Biochemist: Which surface does this minibinder cover? The target is the C-type lectin domain of the secretory phospholipase A2 receptor from Pongo abelii.

Target sequence: HGGFCYKIDTVLRSFDQASSGYYCPPALVTITNRFEQAFITSLIGSVVKMKDSYFWIALQDQNDTGEYTWKPAGQKPEPVQYTHWNAHQPRYSGGCVAMRGRHPPGRWEVKHCRHFKAMSLC

Starting binder, 74 residues: QSRYNSDFDLDALLAAPRLVGVRYMPRTDSFDLIFRPPPGLAGRRAELILGIYPETDAERRRLREAAEEFRRRQ

The predicted pose of the binder on its target:
């Protein structure tokens, strides 16, 4: 991540749209360690001021197996080692994961892949 | 279509001291606002990009003018 950039797509989209690779190229982000998470949390908080903001990340339980895995576009699924779940999360299987912008910032929550609309972190 | 809404203050974003670029993105008909990381994030050279989709002609003009202004500074 030295020399990389993070992009926020500010249109509220379903996970399917956000993960297609069209609006969020090359892919939604994966977050594999606490230092990356802390950096992203601080970076987003410095620009996005709204209280109720959510950002899709490349984590989902695509086949309703009960196990959430990283699946950025064009890559095979990777198991999760590092997590940053909000309290009482994940709440159910078969969902898609969005990161909160605030209250508490950076925490991950399961949302409905088609019905919930969120910004995207690329 | 449901674009970003009034939750973003475009005037504040365009006036931000850490804004270092505005770029038109023809494929999505949107604008990338490029921000330097805040000073407290030492050891990282990551940029933050905010992809903005103008909802009105006035917003589009503001963003286009900003993109042209940054291009001239280059």
């Amino acid at each position: 991540h030295g020399g990389f950039c993070y992009k926020i797509d500010t249109v509220l989209r379903s996970f399917d749209q956000a993960s297609s690779g069209y609006y969020c190229p090359p892919a939604l982000v994966t977050i594999t360690n606490r230092f990356e998470q802390a950096f992203i949390t601080s970076l987003i908080g410095s620009v996005v001021k709204m209280k109720d903001s959510y950002f899709w990340i490349a984590l989902q339980d695509q086949n309703d197996t009960g196990e959430y895995t990283w699946k950025p576009a064009g890559q095979k699924p990777e198991p999760v080692q590092y997590t940053h779940w909000n309290a009482h999360q994940p709440r159910y299987s078969g969902g898609c994961v969005a990161m909160r912008g605030r209250h508490p910032p950076g925490r991950w929550e399961v949302k409905h892949c088609r019905h919930f609309k969120a910004m995207s972190l690329c | 279509q449901s674009r970003y809404n009034s939750d973003f203050d475009l005037d504040a974003l365009l006036a931000a001291p850490r804004l270092v670029g505005v770029r038109y993105m023809p494929r999505t008909d949107s604008f990338d606002l490029i921000f330097r990381p805040p000073p407290g994030l030492a050891g990282r050279r990551a940029e933050l990009i905010l992809g903005i989709y103008p909802e009105t002609d006035a917003e589009r003009r503001r963003l286009r003018e900003a993109a042209e202004e940054f291009r001239r500074r280059q």

Structural biologist: It covers an exposed strand edge, a neighbouring helix and nearby loops. The binder's third strand pairs with the target backbone from Phe4 to Thr10, while binder side chains lie against Phe39, Leu43, Ser46 and Val47 of the target helix. The binder's N-terminal loop reaches target Met50 and Met119. These structures are computed rather than measured, so every effect on binding is a prediction.

Biochemist: What happens in the first round, with binder Arg3 to Gln and Leu50 to Ile?

Structural biologist: Predicted binding is reduced. On the third strand, Leu50 touches target Ile8, Thr10 and Val47, whereas Ile keeps only Val47, perhaps because its branching fits less well. Loop position 3 also loses its packing against target Val11. The starting design stays.

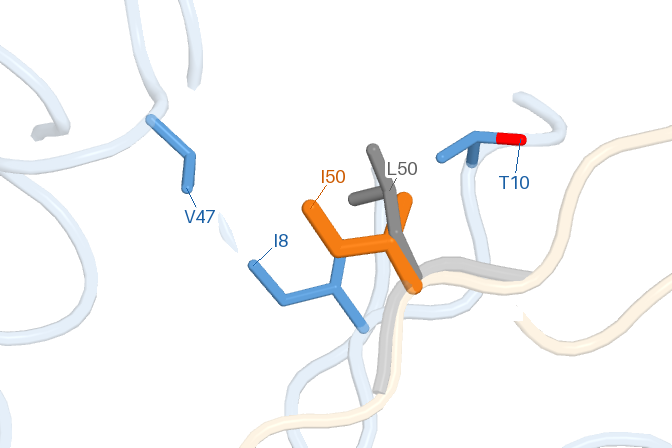
Leu50 to Ile, with the old side chain gray, the new one orange, and target Ile8, Thr10 and Val47 blue. Throughout, dashed lines are the polar contacts of just the one model drawn; a bond that most other predictions lack is treated as absent in the text.

Biochemist: And Asn5 to Arg with Glu47 to Arg?

Structural biologist: That is a predicted gain, and both changes carry forward. Arg47 keeps the strand's backbone hydrogen bonds to target Phe4 and Tyr6 and adds packing against Cys5, plausibly through its long aliphatic stem. Arg5 grazes target Thr10 and Leu12, where Asn had no stable contact. Either change could be responsible.

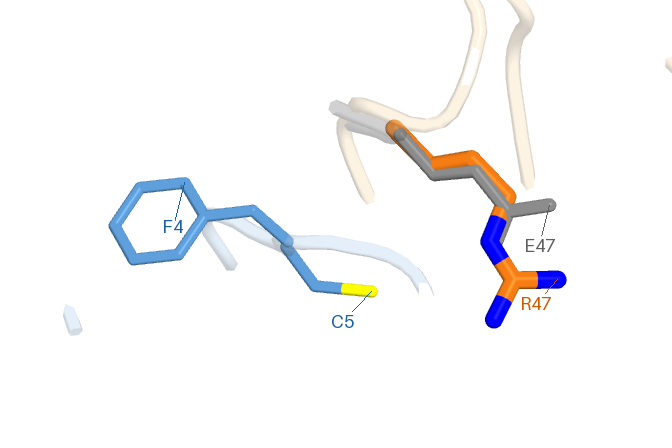
Glu47 to Arg beside target Phe4 and Cys5.

Biochemist: What about Arg5 to Asn with Arg45 to Gly?

Structural biologist: The pair is predicted to be neutral and is not kept. Both loop arginines only skim the target. Reverting position 5 at no net cost hints that Arg47 matters more in the previous round, although Gly45 clouds the comparison.

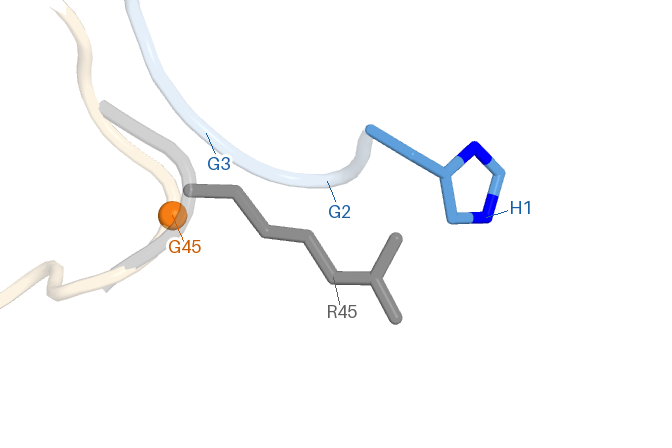
Arg45 to Gly near target His1, Gly2 and Gly3.

Biochemist: How do Phe8 to Leu and Gly51 to Ala fare?

Structural biologist: They outperform in silico, giving a new best design so far. Ala51 preserves the backbone bonds to target Ile8 and Thr10, and binder Ile52 now rests against Thr10. Alanine may steady the strand, being less flexible than glycine. The smaller Leu8 retains target Thr10 and Met50 but gives up Val48 and Met119.

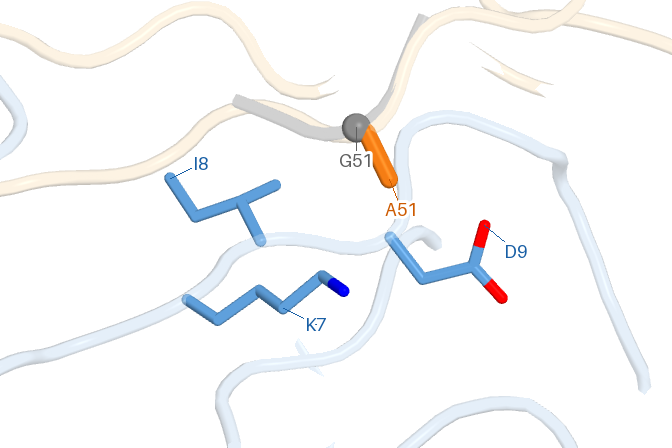
Gly51 to Ala alongside target Lys7, Ile8 and Asp9.

Biochemist: What follows from Arg5 to Asp and Pro38 to Ser?

Structural biologist: A large predicted loss. In the best design so far, Arg5 lies against target Thr10 and Pro38 against target Ser46. Asp5 loses its contact and Ser38 keeps only a trace. Aspartate may be too short, and serine may loosen a loop that proline stiffens.

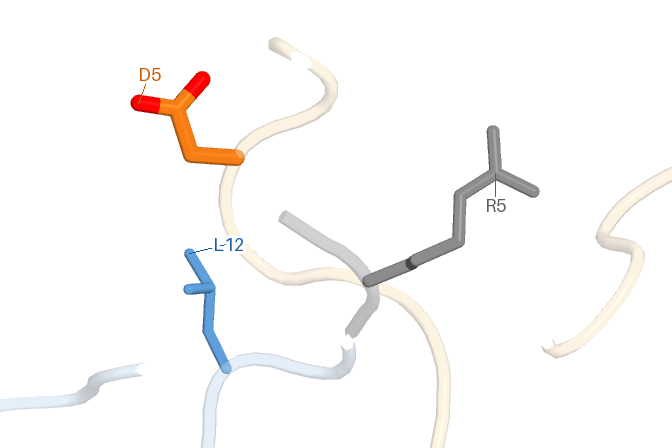
Arg5 to Asp near target Leu12, with the old binder superimposed on the new pose.

Biochemist: And Arg3 to Glu together with Arg5 to Leu?

Structural biologist: They are predicted to diminish binding. Glu3 loses a faint contact with target Val11, Leu5 shifts from target Thr10 to Leu12, and binder Ile52 also stops packing against Thr10. Reduced coverage of that threonine could explain the result.

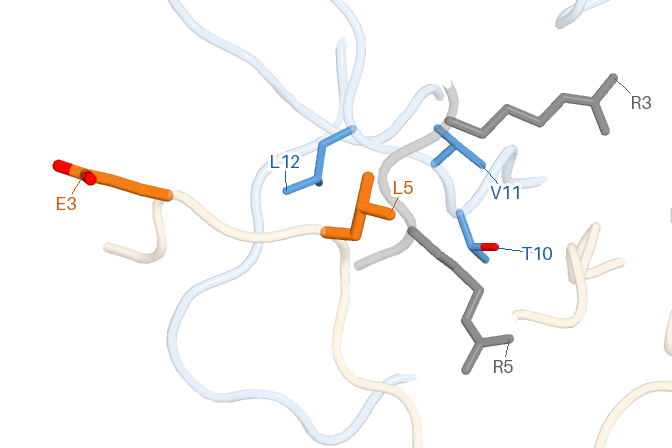
Arg5 to Leu and Arg3 to Glu by target Thr10, Val11 and Leu12.

Biochemist: What do Leu8 to Phe and Pro37 to Lys do?

Structural biologist: Predicted binding is unchanged, so neither is adopted. Phe8 regains target Val48 and Met119, and loop residue Lys37 meets target Phe39, yet the extra contacts bring no advantage. This points toward Ala51 as the source of the earlier gain, unless these two changes offset each other.

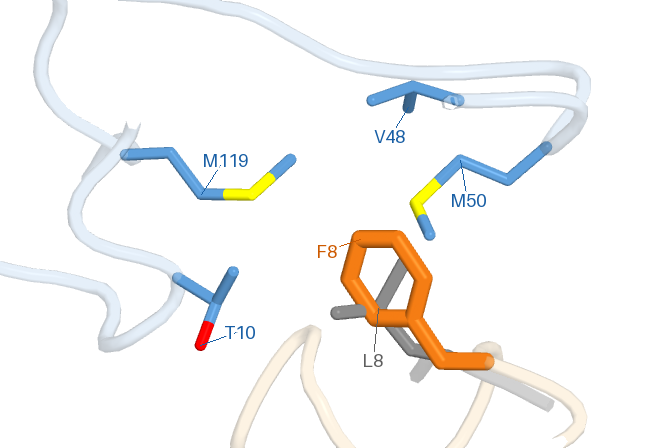
Leu8 to Phe among target Thr10, Val48, Met50 and Met119.

Biochemist: How about Pro38 to Lys with Arg47 to Trp?

Structural biologist: That design underperforms badly in silico. Lys38 trades packing against target Ser46 for a hydrogen bond to Ser42, and binder Arg18 loses its bond to the Ser46 backbone. Trp47 maintains the strand pairing, and binder residues 44 to 46 even gain contacts. The disturbance around Ser46 may outweigh those additions.

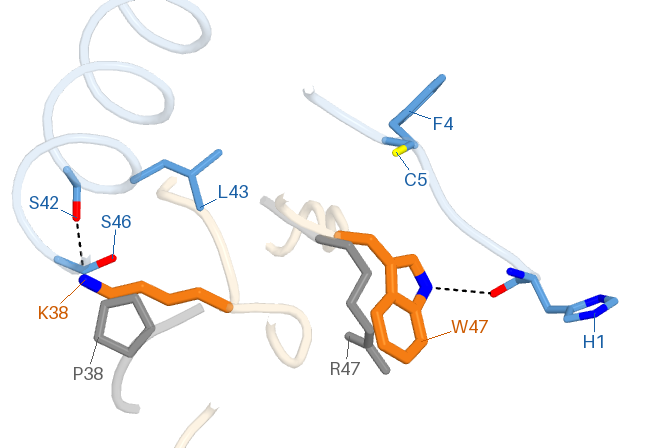
Arg47 to Trp and Pro38 to Lys with target Phe4, Cys5, Ser42 and Ser46.

Biochemist: And the round with Arg27 to His and Ala51 to Pro?

Structural biologist: It is predicted to be strongly deleterious, and the binder cannot be placed reliably. Proline lacks an amide hydrogen, so it probably disrupts the pairing of position 51 with target Ile8 and Thr10. Replacing loop residue Arg27 also puts its hydrogen bond and packing with target Tyr22 at risk.

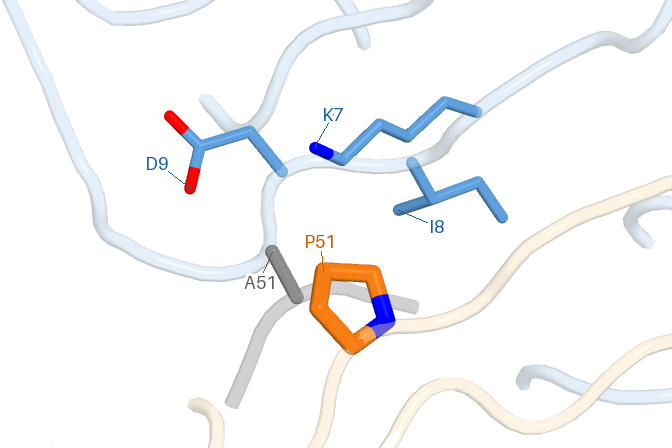
Ala51 to Pro opposite target Lys7, Ile8 and Asp9.

Biochemist: What comes of Tyr4 to Phe and Ile52 to Ser?

Structural biologist: Predicted binding is sharply reduced. Binder Tyr4 shares a backbone hydrogen bond with target Leu12, which its replacement lacks, suggesting that the loop shifts. On the strand, small, polar Ser52 hardly reaches target Thr10, whose methyl group should suit isoleucine. Binder Pro38 also loses its packing against target Ser46.

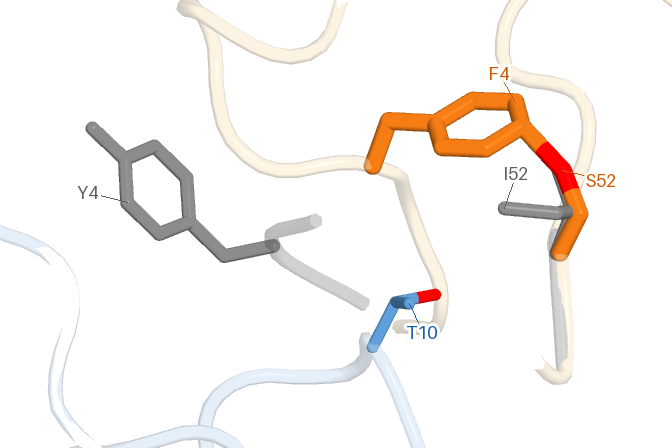
Tyr4 to Phe and Ile52 to Ser around target Thr10, with the old binder overlaid on the new pose.

Biochemist: What about Arg18 to His and Ala46 to Leu?

Structural biologist: Together they give a predicted loss. From its loop, Arg18 hydrogen-bonds to both the backbone and side chain of target Ser46, while the shorter histidine keeps only the backbone bond. Leu46 adds target Tyr6 to its contacts with Phe4 and Phe39, so it may either be too bulky or help too little to compensate.

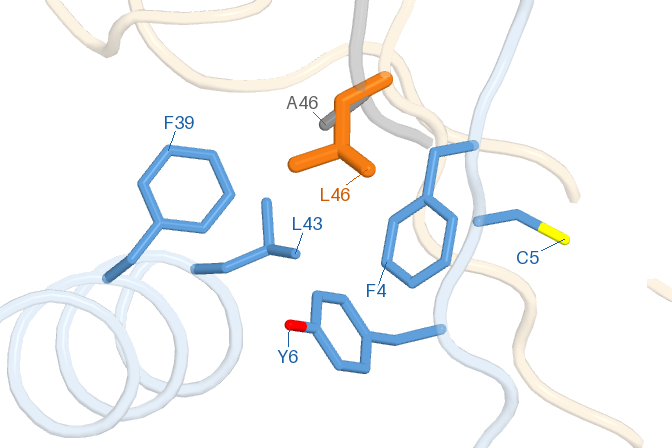
Ala46 to Leu amid target Phe4, Tyr6, Phe39 and Leu43.

Biochemist: And Phe35 to Asn with Tyr53 to Phe?

Structural biologist: These are predicted to diminish binding greatly. Phe35, on the binder's second strand, covers target Val47, whereas polar Asn35 finds no lasting contact. Phe53 keeps target Val11 and adds Tyr23, so the lost hydrophobic cover at Val47 seems the likelier cause.

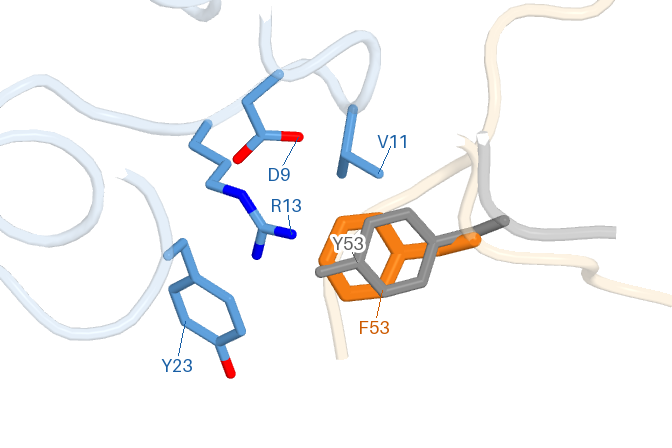
Tyr53 to Phe near target Asp9, Val11, Arg13 and Tyr23.

Biochemist: How does the design respond to Arg3 to Tyr and Tyr4 to Trp?

Structural biologist: It underperforms by a wide margin in silico. Tyr3 settles against target Leu12 and Met50, and Trp4 against target Thr10, but position 4 loses its backbone bond to Leu12. The bulky rings may pull the loop out of alignment.

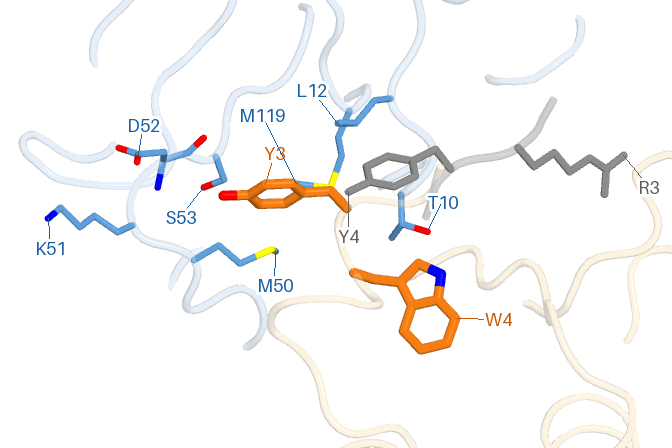
Arg3 to Tyr and Tyr4 to Trp near target Thr10, Leu12 and Met50, with the old binder superimposed on the new pose.

Biochemist: What if Leu8 to Phe comes with Leu50 to Pro?

Structural biologist: The predicted loss is large. Pro50 leaves target Val47 and only brushes Ile8 and Thr10, while Phe8 makes just glancing contacts. Binder Ala51 loses a backbone bond to Thr10, and Phe35 and Ile52 lose their packing. Since Phe8 is tolerated in an earlier pair, distortion of the strand by proline is the probable reason.

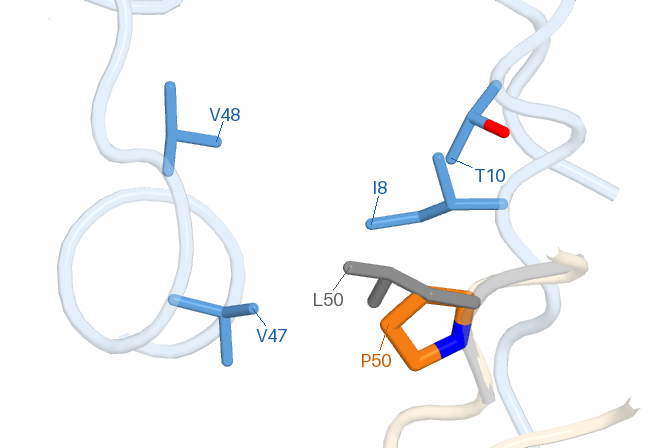
Leu50 to Pro facing target Ile8, Thr10, Val47 and Val48.

Biochemist: And Arg3 to Ala with Leu8 to Pro?

Structural biologist: Predicted binding is much reduced. Neither new residue holds a contact, so Leu8's packing against target Thr10 and Met50 disappears, along with that of binder Ile52 against Thr10. Position 8 seems to need a projecting hydrophobic side chain, which leucine and phenylalanine both supply.

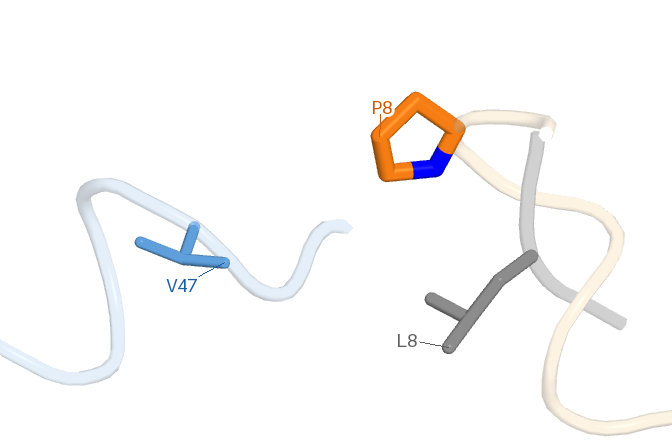
Leu8 to Pro near target Val47, with the old binder overlaid on the new pose.

Biochemist: What is the result of Arg18 to Gly and Leu50 to Glu?

Structural biologist: They are predicted to be highly deleterious, with no trustworthy bound arrangement. Glycine cannot reproduce arginine's bonds to target Ser46, and glutamate would bring a charge between hydrophobic target Ile8 and Val47. Either could be costly.

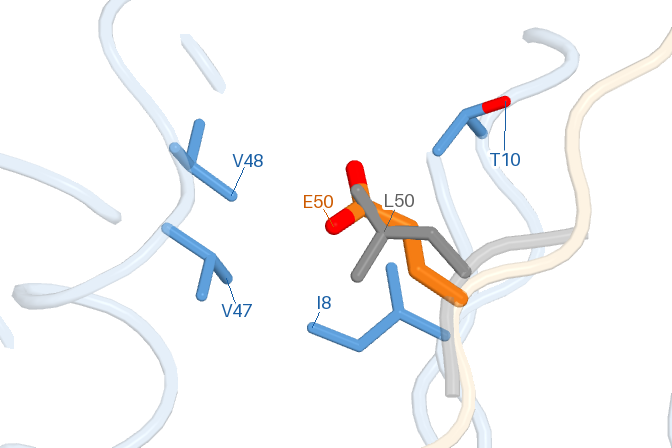
Leu50 to Glu beside target Ile8, Thr10, Val47 and Val48.

Biochemist: How about Arg5 to Gly and Phe35 to Tyr?

Structural biologist: This variant underperforms in silico. Gly5 only skims target Thr10, Leu12 and Met50, and may make the loop more mobile. Tyr35 still covers target Val47, although its hydroxyl could be awkward there. Binder Arg27 also stops packing against target Tyr22, so the cause is unresolved.

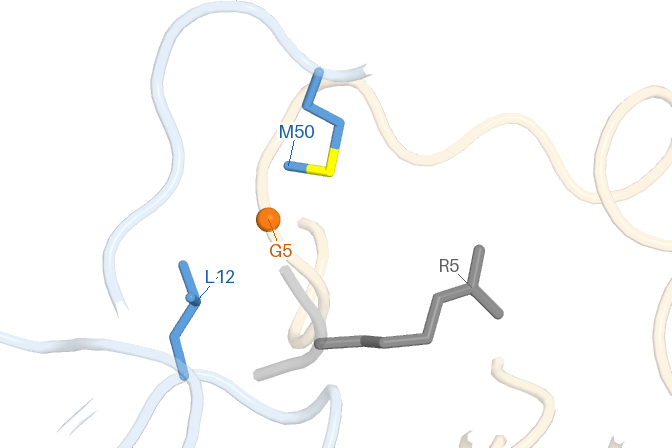
Arg5 to Gly near target Leu12 and Met50, with the old binder superimposed on the new pose.

Biochemist: And Leu50 to Asn with Ala51 to Lys?

Structural biologist: A heavy predicted loss, and the binder's placement becomes uncertain. Asparagine would put a polar amide against target Ile8 and Val47, while lysine might crowd the paired strands. Without dependable contacts, both explanations remain inferences.

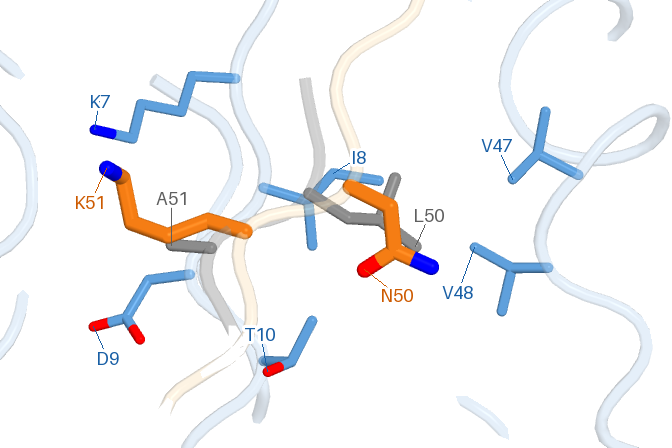
Ala51 to Lys and Leu50 to Asn near target Lys7, Ile8, Asp9 and Val47, with the variant laid onto the earlier design's pose.

Biochemist: What about Ser6 to Ala and Ala46 to Val?

Structural biologist: They are predicted to boost binding, and both are kept. Ala6 gives up serine's extra hydrogen bond to target Thr10 but retains the backbone bond and the packing against target Leu12, Met50 and Met119, a nonpolar setting that may prefer alanine. Val46, just before the third strand, exchanges target Phe4 for Tyr6 while keeping Phe39. Their contributions cannot be separated.

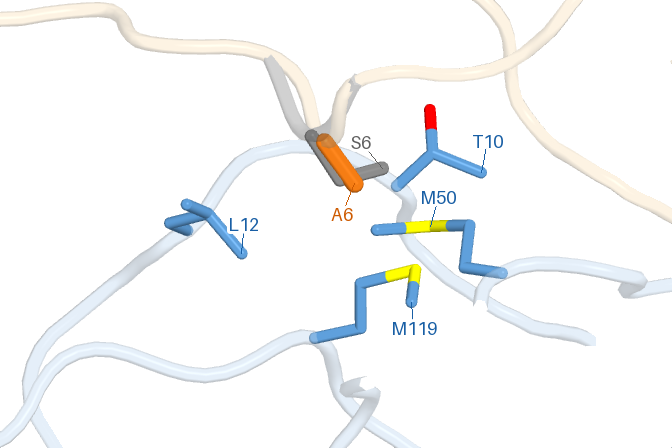
Ser6 to Ala among target Thr10, Leu12, Met50 and Met119.

Biochemist: Which design is best overall?

Structural biologist: That one, carrying Asn5 to Arg, Ser6 to Ala, Phe8 to Leu, Ala46 to Val, Glu47 to Arg and Gly51 to Ala. It far outperforms the start in silico, and its interface is predicted with confidence.

Final sequence: QSRYRADLDLDALLAAPRLVGVRYMPRTDSFDLIFRPPPGLAGRRVRLILAIYPETDAERRRLREAAEEFRRRQ

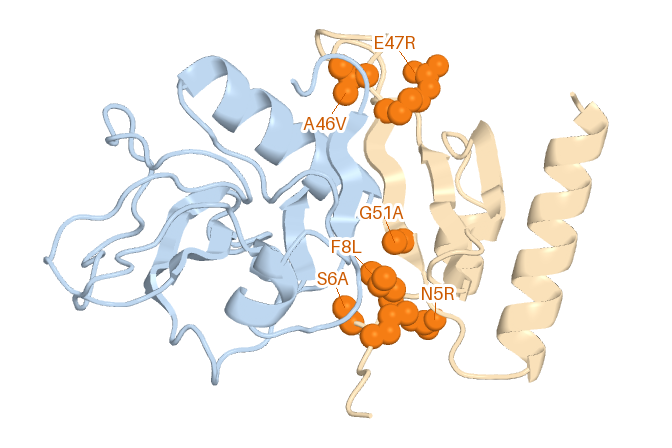
The whole final complex, with the target pale blue, the binder pale orange and side chains that differ from the start as orange spheres.

Biochemist: So what does this target want from a binder?

Structural biologist: The predictions favor a strand whose positions 47, 49 and 51 pair with the backbone of target Phe4, Tyr6, Ile8 and Thr10, with arginine at 47 and a small alanine at 51. Beside it, they favor hydrophobic cover: binder Phe35, Leu48 and Leu50 around target Val47, and binder Leu41 and Val46 against target Phe39. Binder Ala6 and Leu8 give nonpolar packing at target Met50, Arg5 and Ile52 flank target Thr10, and Tyr4 bonds to the backbone of target Leu12.

Around that core, the favored design keeps binder Arg18 and Pro38 at target Ser46, Arg27 at target Tyr22, and an untested salt bridge from Asp32 to target Lys7. Because the changes come in pairs, individual assignments are tentative. Still, the predictions argue against proline at binder positions 8, 50 or 51, polar replacements at 35, 50 or 52, and bulkier side chains that add packing at the expense of hydrogen bonds to the target backbone.